# Substitutions in a minibinder against a Ferroplasma DsrE family protein

The starting design was a 65-residue minibinder with three helices, and it had no well-defined position on its target, a DsrE family protein from Ferroplasma.

Target sequence: MAEKMLIIIISGEKDKTKAMMGLTLAGHLNADTKVIFFGESEKLAASEDPEIGTLIKNLQDKNIIPIACSGYAEKNNIDAKLKEMKMEVRPISAVITDYVSKGYIPITF

Starting binder sequence: FSFNMSKNDKEGYELLIKTVEAAEKGDKKKYEKYVKKGRKYFEEKGESEEFEKYLRILRRFFLNQ

The predicted pose of the binder on its target:
Amino acid sequence: MAEKMLIIIISGEKDKTKAMMGLTLAGHLNADTKVIFFGESEKLAASEDPEIGTLIKNLQDKNIIPIACSGYAEKNNIDAKLKEMKMEVRPISAVITDYVSKGYIPITF
Amino acid sequence: FSFNMSKNDKEGYELLIKTVEAAEKGDKKKYEKYVKKGRKYFEEKGESEEFEKYLRILRRFFLNQ
Repeated sequence: MAEKMLIIIISGEKDKTKAMMGLTLAGHLNADTKVIFFGESEKLAASEDPEIGTLIKNLQDKNIIPIACSGYAEKNNIDAKLKEMKMEVRPISAVITDYVSKGYIPITF
Repeated sequence: FSFNMSKNDKEGYELLIKTVEAAEKGDKKKYEKYVKKGRKYFEEKGESEEFEKYLRILRRFFLNQ
């Protein structure tokens, strides 16, 4: 059976190392892994931080397309930037509910 | 569940990375080395339970356990 993991990144600039750990783990699991940015991490993703940007690109190169919370992104005017970075921007509660119902195990960073 | 570690812990991050890299390569000797180092490091920080959660993930994905 393939293992299914839902990695939820909530850590922002104040805890960048924890966000980096979640993104790095997602790239190594080599399984059916989904990645979500939720909250302050969305500002970090949009910030053009070179370490975070590299980790996001590495995920995308493996066909892991991160999904950001549309509510937070629109409220903070970063939704266009996140889409420009080739991320999905969606209502996150529906996304989380859907993946958990399909057997994805959530872990938050 | 949440993964909780100290903020901006670069040394902890590097140990976690070395551990997953060893697991991914199937390098049992390096994996056990970094597990031992990580257990000591995170025990000293009071974060043993968090490191054990991490190891359960690695065993599940790479060691078929």

All structures were predicted, and each effect reflects a computed assessment of the interface rather than a measurement. Every variant was made from the running best, initially the starting design, and compared with it.

## Isoleucine in place of Phe1

Isoleucine in place of Phe1, in the binder's N-terminal loop, ranked lower and was discarded. An aromatic ring became a branched aliphatic side chain, but neither design was placed reliably enough for contacts to explain the loss.

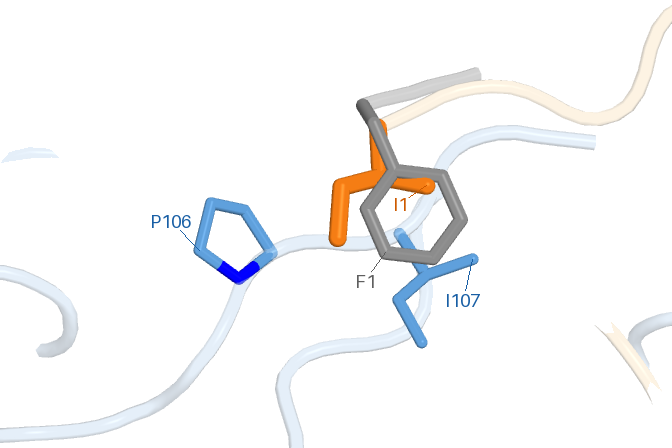
Isoleucine (orange) in place of binder Phe1 (gray), with target Pro106 and Ile107 in blue. Here and below, any dashes link polar atoms that lie close in one sampled model; only those that persist from model to model count as bonds in the text.

## Glutamate in place of Asp9

With glutamate in place of Asp9, in the binder's first helix, the ranking was essentially unchanged. The side chain kept its negative charge and grew by one methylene group, while the binding mode remained uncertain. Aspartate was retained.

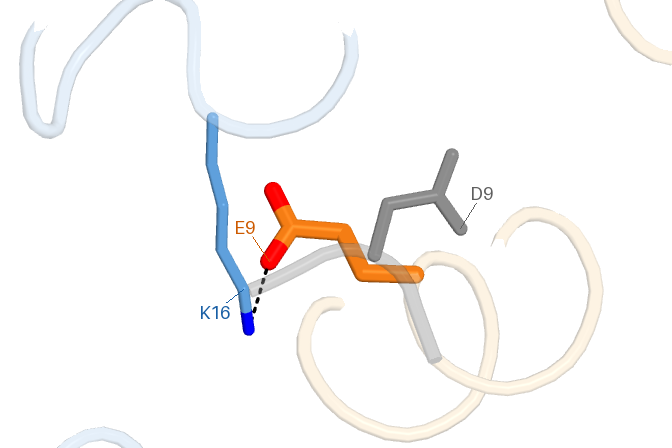
Glutamate in place of binder Asp9, with target Lys16 and the earlier binder superimposed on the new pose.

## Threonine in place of Glu24

The variant with threonine in place of Glu24 ranked lower and was dropped. Threonine removed a charge from the binder's first helix, and its β-branched side chain generally suits helices less well. Either change might have mattered, but there was no dependable interface in which to distinguish them.

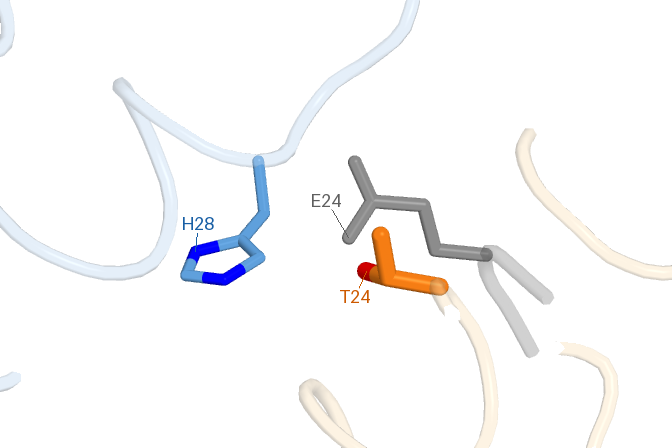
Threonine in place of binder Glu24, shown with target His28.

## Tyrosine in place of Phe61

In the binder's third helix, tyrosine in place of Phe61 lowered the ranking, so phenylalanine stayed. An added hydroxyl can be costly to bury without a hydrogen-bond partner, although with both poses uncertain this explanation was conjectural.

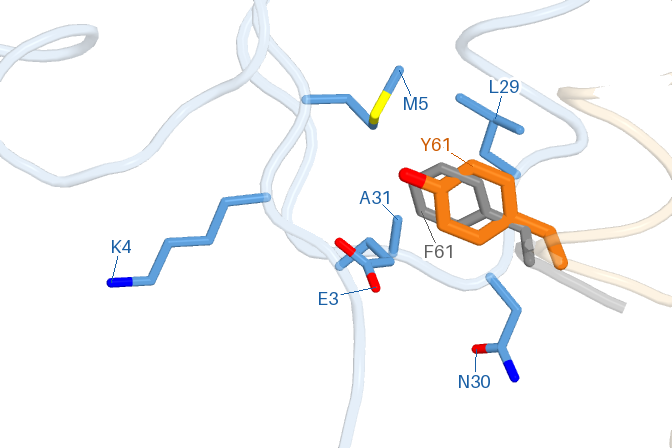
Tyrosine in place of binder Phe61, with target residues including Glu3, Met5, Leu29 and Ala31.

## Asparagine in place of Phe1

Asparagine in place of Phe1 ranked about level with the running best and was not adopted. The binder's position remained unresolved. Since a small polar residue was tolerated at this terminus, the earlier result with isoleucine was unlikely to reflect a simple need for an aromatic ring.

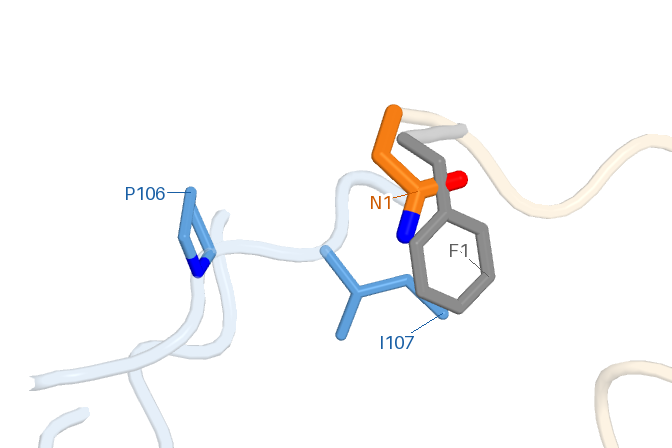
Asparagine in place of binder Phe1, with target Pro106 and Ile107.

## Methionine in place of Val20

The design ranked lower with methionine in place of Val20, and valine was kept. This site in the binder's first helix stayed hydrophobic but gained a longer, more flexible side chain. No reliable contacts were available to show whether the extra length was responsible.

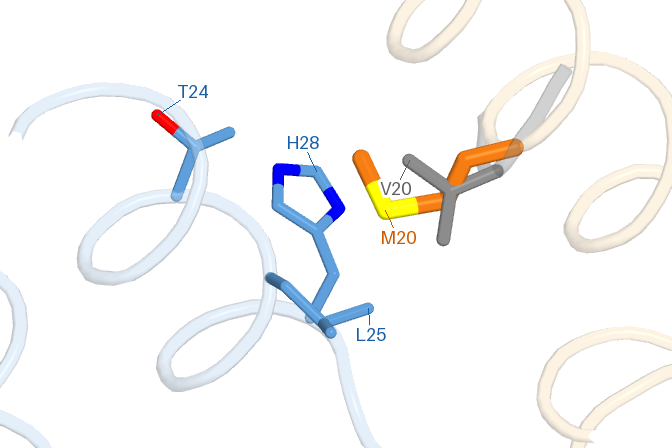
Methionine in place of binder Val20, with target Thr24, Leu25 and His28.

## Aspartate in place of Glu21

Aspartate in place of Glu21 made little difference to the ranking and was not carried forward. Holding the carboxylate closer to the backbone of the binder's first helix left the complex poorly defined.

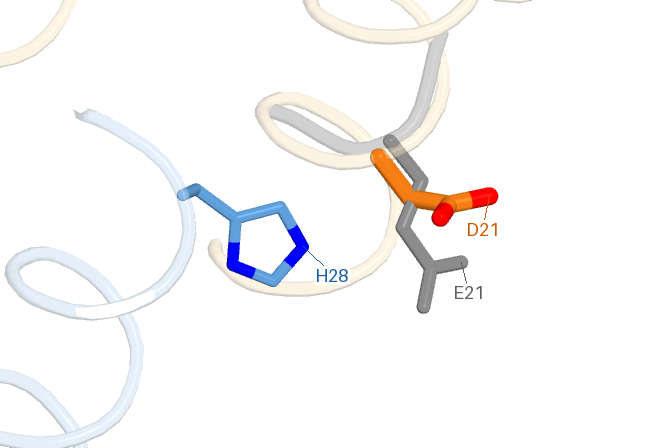
Aspartate in place of binder Glu21, shown with target His28.

## Serine in place of Glu21

At the same binder position, serine in place of Glu21 ranked lower and was rejected. Taken with the tolerance of aspartate, this suggested that a negative charge was useful here, although the uncertain poses identified no partner for it on the target.

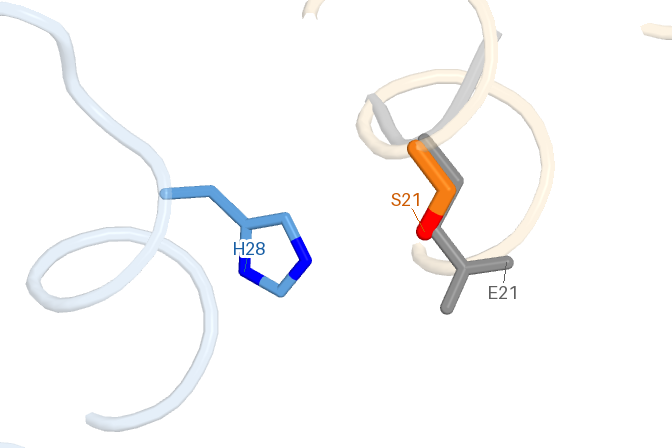
Serine in place of binder Glu21, shown with target His28.

## Phenylalanine in place of Met5

Phenylalanine in place of Met5 left the ranking much as it was. A rigid aromatic group near the start of the binder's first helix anchored the design no more clearly than the flexible thioether had, and methionine remained.

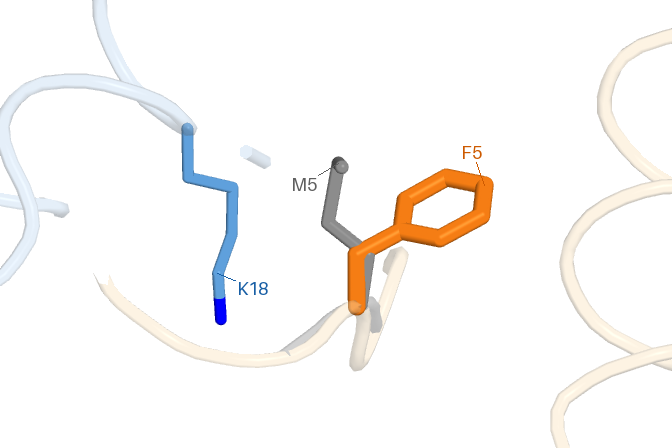
Phenylalanine in place of binder Met5, shown with target Lys18.

## Isoleucine in place of Lys7

The ranking fell with isoleucine in place of Lys7, and the variant was set aside. A charged side chain in the binder's first helix became hydrophobic and β-branched. Without a trustworthy pose for either design, the cause of the decline could not be traced.

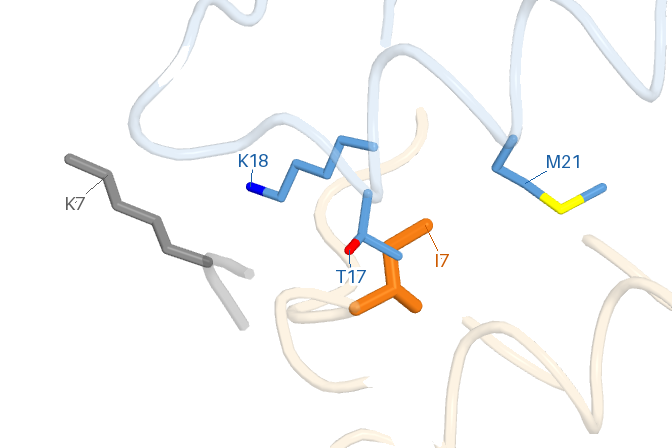
Isoleucine in place of binder Lys7, with target Thr17, Lys18 and Met21 and the earlier binder overlaid on the new pose.

## Asparagine in place of Lys10

A variant carrying asparagine in place of Lys10 ranked on a par with the running best. A shorter, neutral side chain at this point in the binder's first helix did not resolve its placement, and the starting design remained the running best.

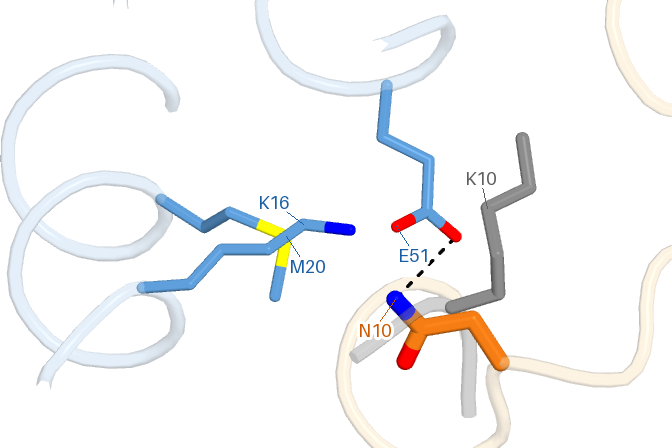
Asparagine in place of binder Lys10, with target Lys16, Met20 and Glu51 and the earlier binder aligned to the new pose.

## Lysine in place of Tyr13

Lysine in place of Tyr13, in the binder's first helix, ranked far higher, and this variant became the running best. Whereas no dependable contacts could be assigned to the tyrosine, the lysine lay against Glu51 and Leu55 on a target helix and formed a salt bridge with Glu51.

Lysine suits such a mixed surface because its methylene groups can rest on a hydrophobic neighbour while its terminal amine pairs with a carboxylate. That pairing plausibly helped to fix the binder's orientation, although removal of the bulky ring may also have contributed.

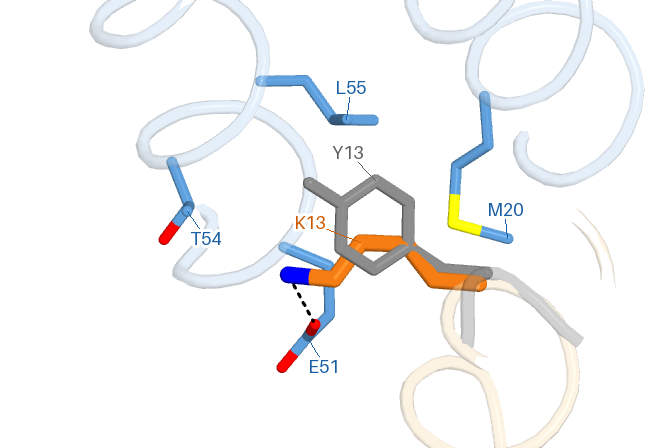
Lysine in place of binder Tyr13, with target Met20, Glu51, Thr54 and Leu55 and the earlier binder superimposed on the new pose.

## Tyrosine in place of Glu24

Introduced into the Lys13 design, tyrosine in place of Glu24 ranked far lower. The glutamate, in the binder's first helix, had rested against target His28 and formed a hydrogen bond with it. With tyrosine, the binder no longer had a well-defined position.

A carboxylate is a good acceptor for a histidine NH group, and the larger, stiffer phenol probably could not reproduce that geometry. Threonine had also ranked lower here in the starting design, consistent with a preference for glutamate, which was retained.

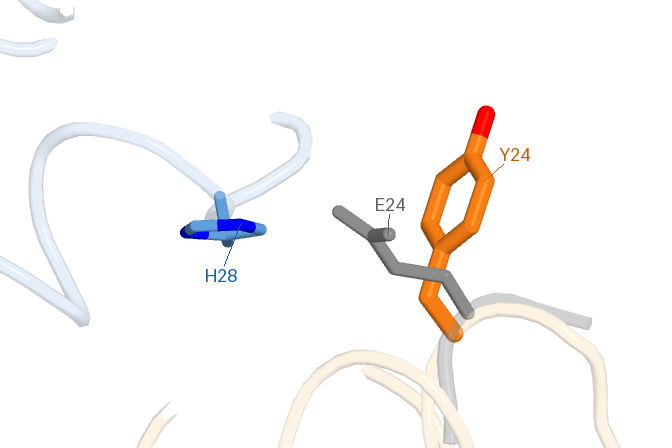
Tyrosine in place of binder Glu24, shown with target His28.

## Aspartate in place of Val20

Aspartate in place of Val20 caused a steep fall in rank and was discarded. The valine, one helical turn from binder Glu24, had also touched target His28, whereas the variant could not be placed reliably.

Aspartate probably put a charge where nonpolar packing was preferred, and it may also have weakened the helix. The earlier decline with methionine, though seen in the starting design, suggested that size and shape mattered alongside hydrophobicity.

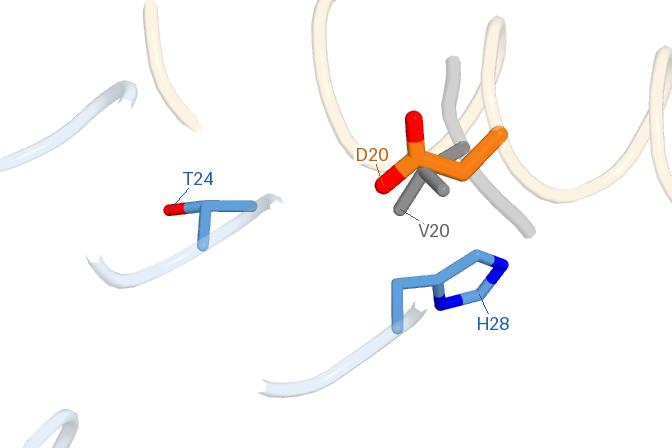
Aspartate in place of binder Val20, with target Thr24 and His28.

## Glutamine in place of Glu47

With glutamine in place of Glu47, in the binder's third helix, the design ranked higher and became the running best. Glutamate had lain against target Thr17, and glutamine kept that contact while adding a hydrogen bond to the same residue. Elsewhere, binder Phe61 lost its contact with target Ala31.

An amide can both donate and accept hydrogen bonds, and it is less costly to shield from water than a carboxylate. Both properties may have favored glutamine beside the uncharged threonine.

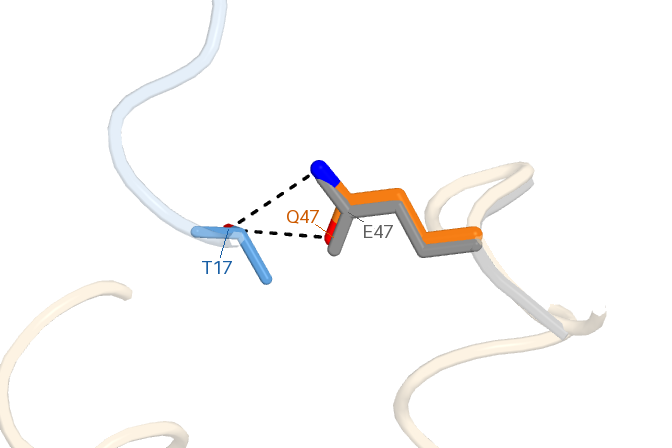
Glutamine in place of binder Glu47, shown with target Thr17.

## Glutamate in place of Phe3

Glutamate in place of Phe3, in the binder's N-terminal loop, ranked higher and was carried forward. Neither side chain made a consistent contact with the target, so local interactions did not explain the gain.

The differences lay elsewhere. Binder Lys13 gained contact with target Met20, binder Lys45 met target Thr17, and the hydrogen bond from binder Glu24 to target His28, also seen in an earlier design, reappeared. Binder Asp9 no longer lay close to the like-charged target Asp49, while binder Gln47 lost its packing against Thr17 but kept the hydrogen bond. A charged residue in the loop may therefore have acted indirectly, by adjusting how the helices sat.

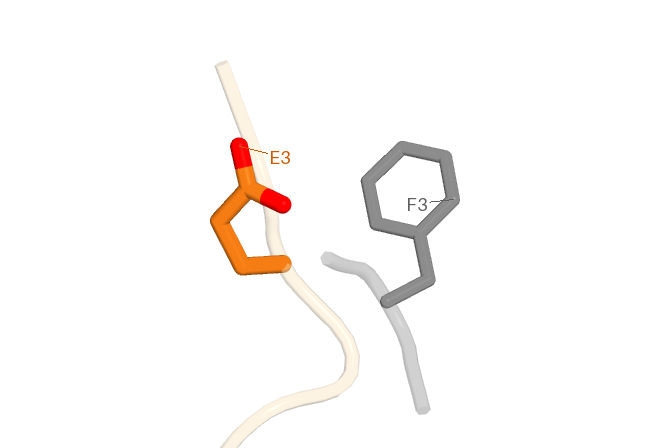
Glutamate in place of binder Phe3, with no target residue near enough to be drawn.

## The final design

The best design overall combined lysine in place of Tyr13, glutamine in place of Glu47 and glutamate in place of Phe3. It ranked far higher than the starting design, and its interface was predicted with confidence.

Final binder sequence: FSENMSKNDKEGKELLIKTVEAAEKGDKKKYEKYVKKGRKYFEEKGQSEEFEKYLRILRRFFLNQ

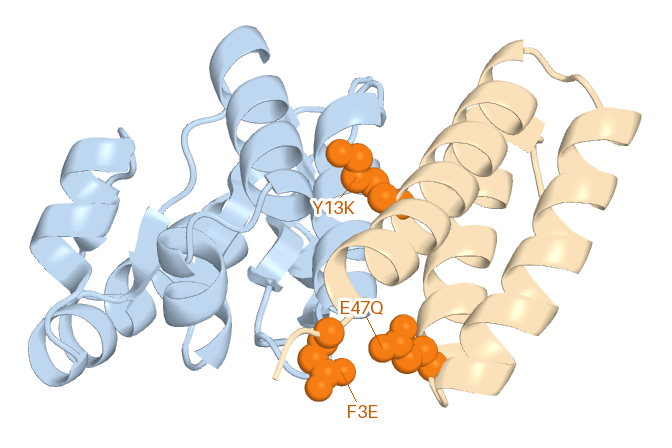
The final complex, with the target in pale blue, the binder in pale orange and the side chains that differ from the starting design as orange spheres.

## What the predictions favored

The predictions favored a hydrophobic centre built on the target's helical residues Met20, Met21, Thr24 and Leu25. Binder Leu16, Phe42, Phe51 and Tyr54 gathered around target Met21, while binder Tyr54, Ile57 and Leu58 covered target Leu25. Binder Ile57, Phe61 and Phe62 extended this surface to target Leu29 in the adjoining loop. Of these binder residues only Phe61 was varied, so the case for large nonpolar side chains rested mainly on the modelled structure.

Around that centre, the favored side chains complemented the target's charges. Binder Lys13, the source of the one large gain, paired with target Glu51. Binder Asp9 and Glu50 formed salt bridges with target Lys16 and Lys18, respectively, as did binder Arg60 with target Glu3. Binder Lys53 lay against target Ile107 and Phe109 and hydrogen-bonded to the backbone of Thr108 between them. Among the residues tried, target His28 was best served by a compact valine at binder position 20 and a glutamate at position 24, and target Thr17 by a neutral amide at position 47.

Away from the interface, the predictions preferred glutamate to phenylalanine at binder position 3 and, in the starting design, an acidic residue to serine at position 21. The clearest choices to avoid in the binder were tyrosine at position 13 or 24 and aspartate at position 20, each of which left it without a well-defined place on the target.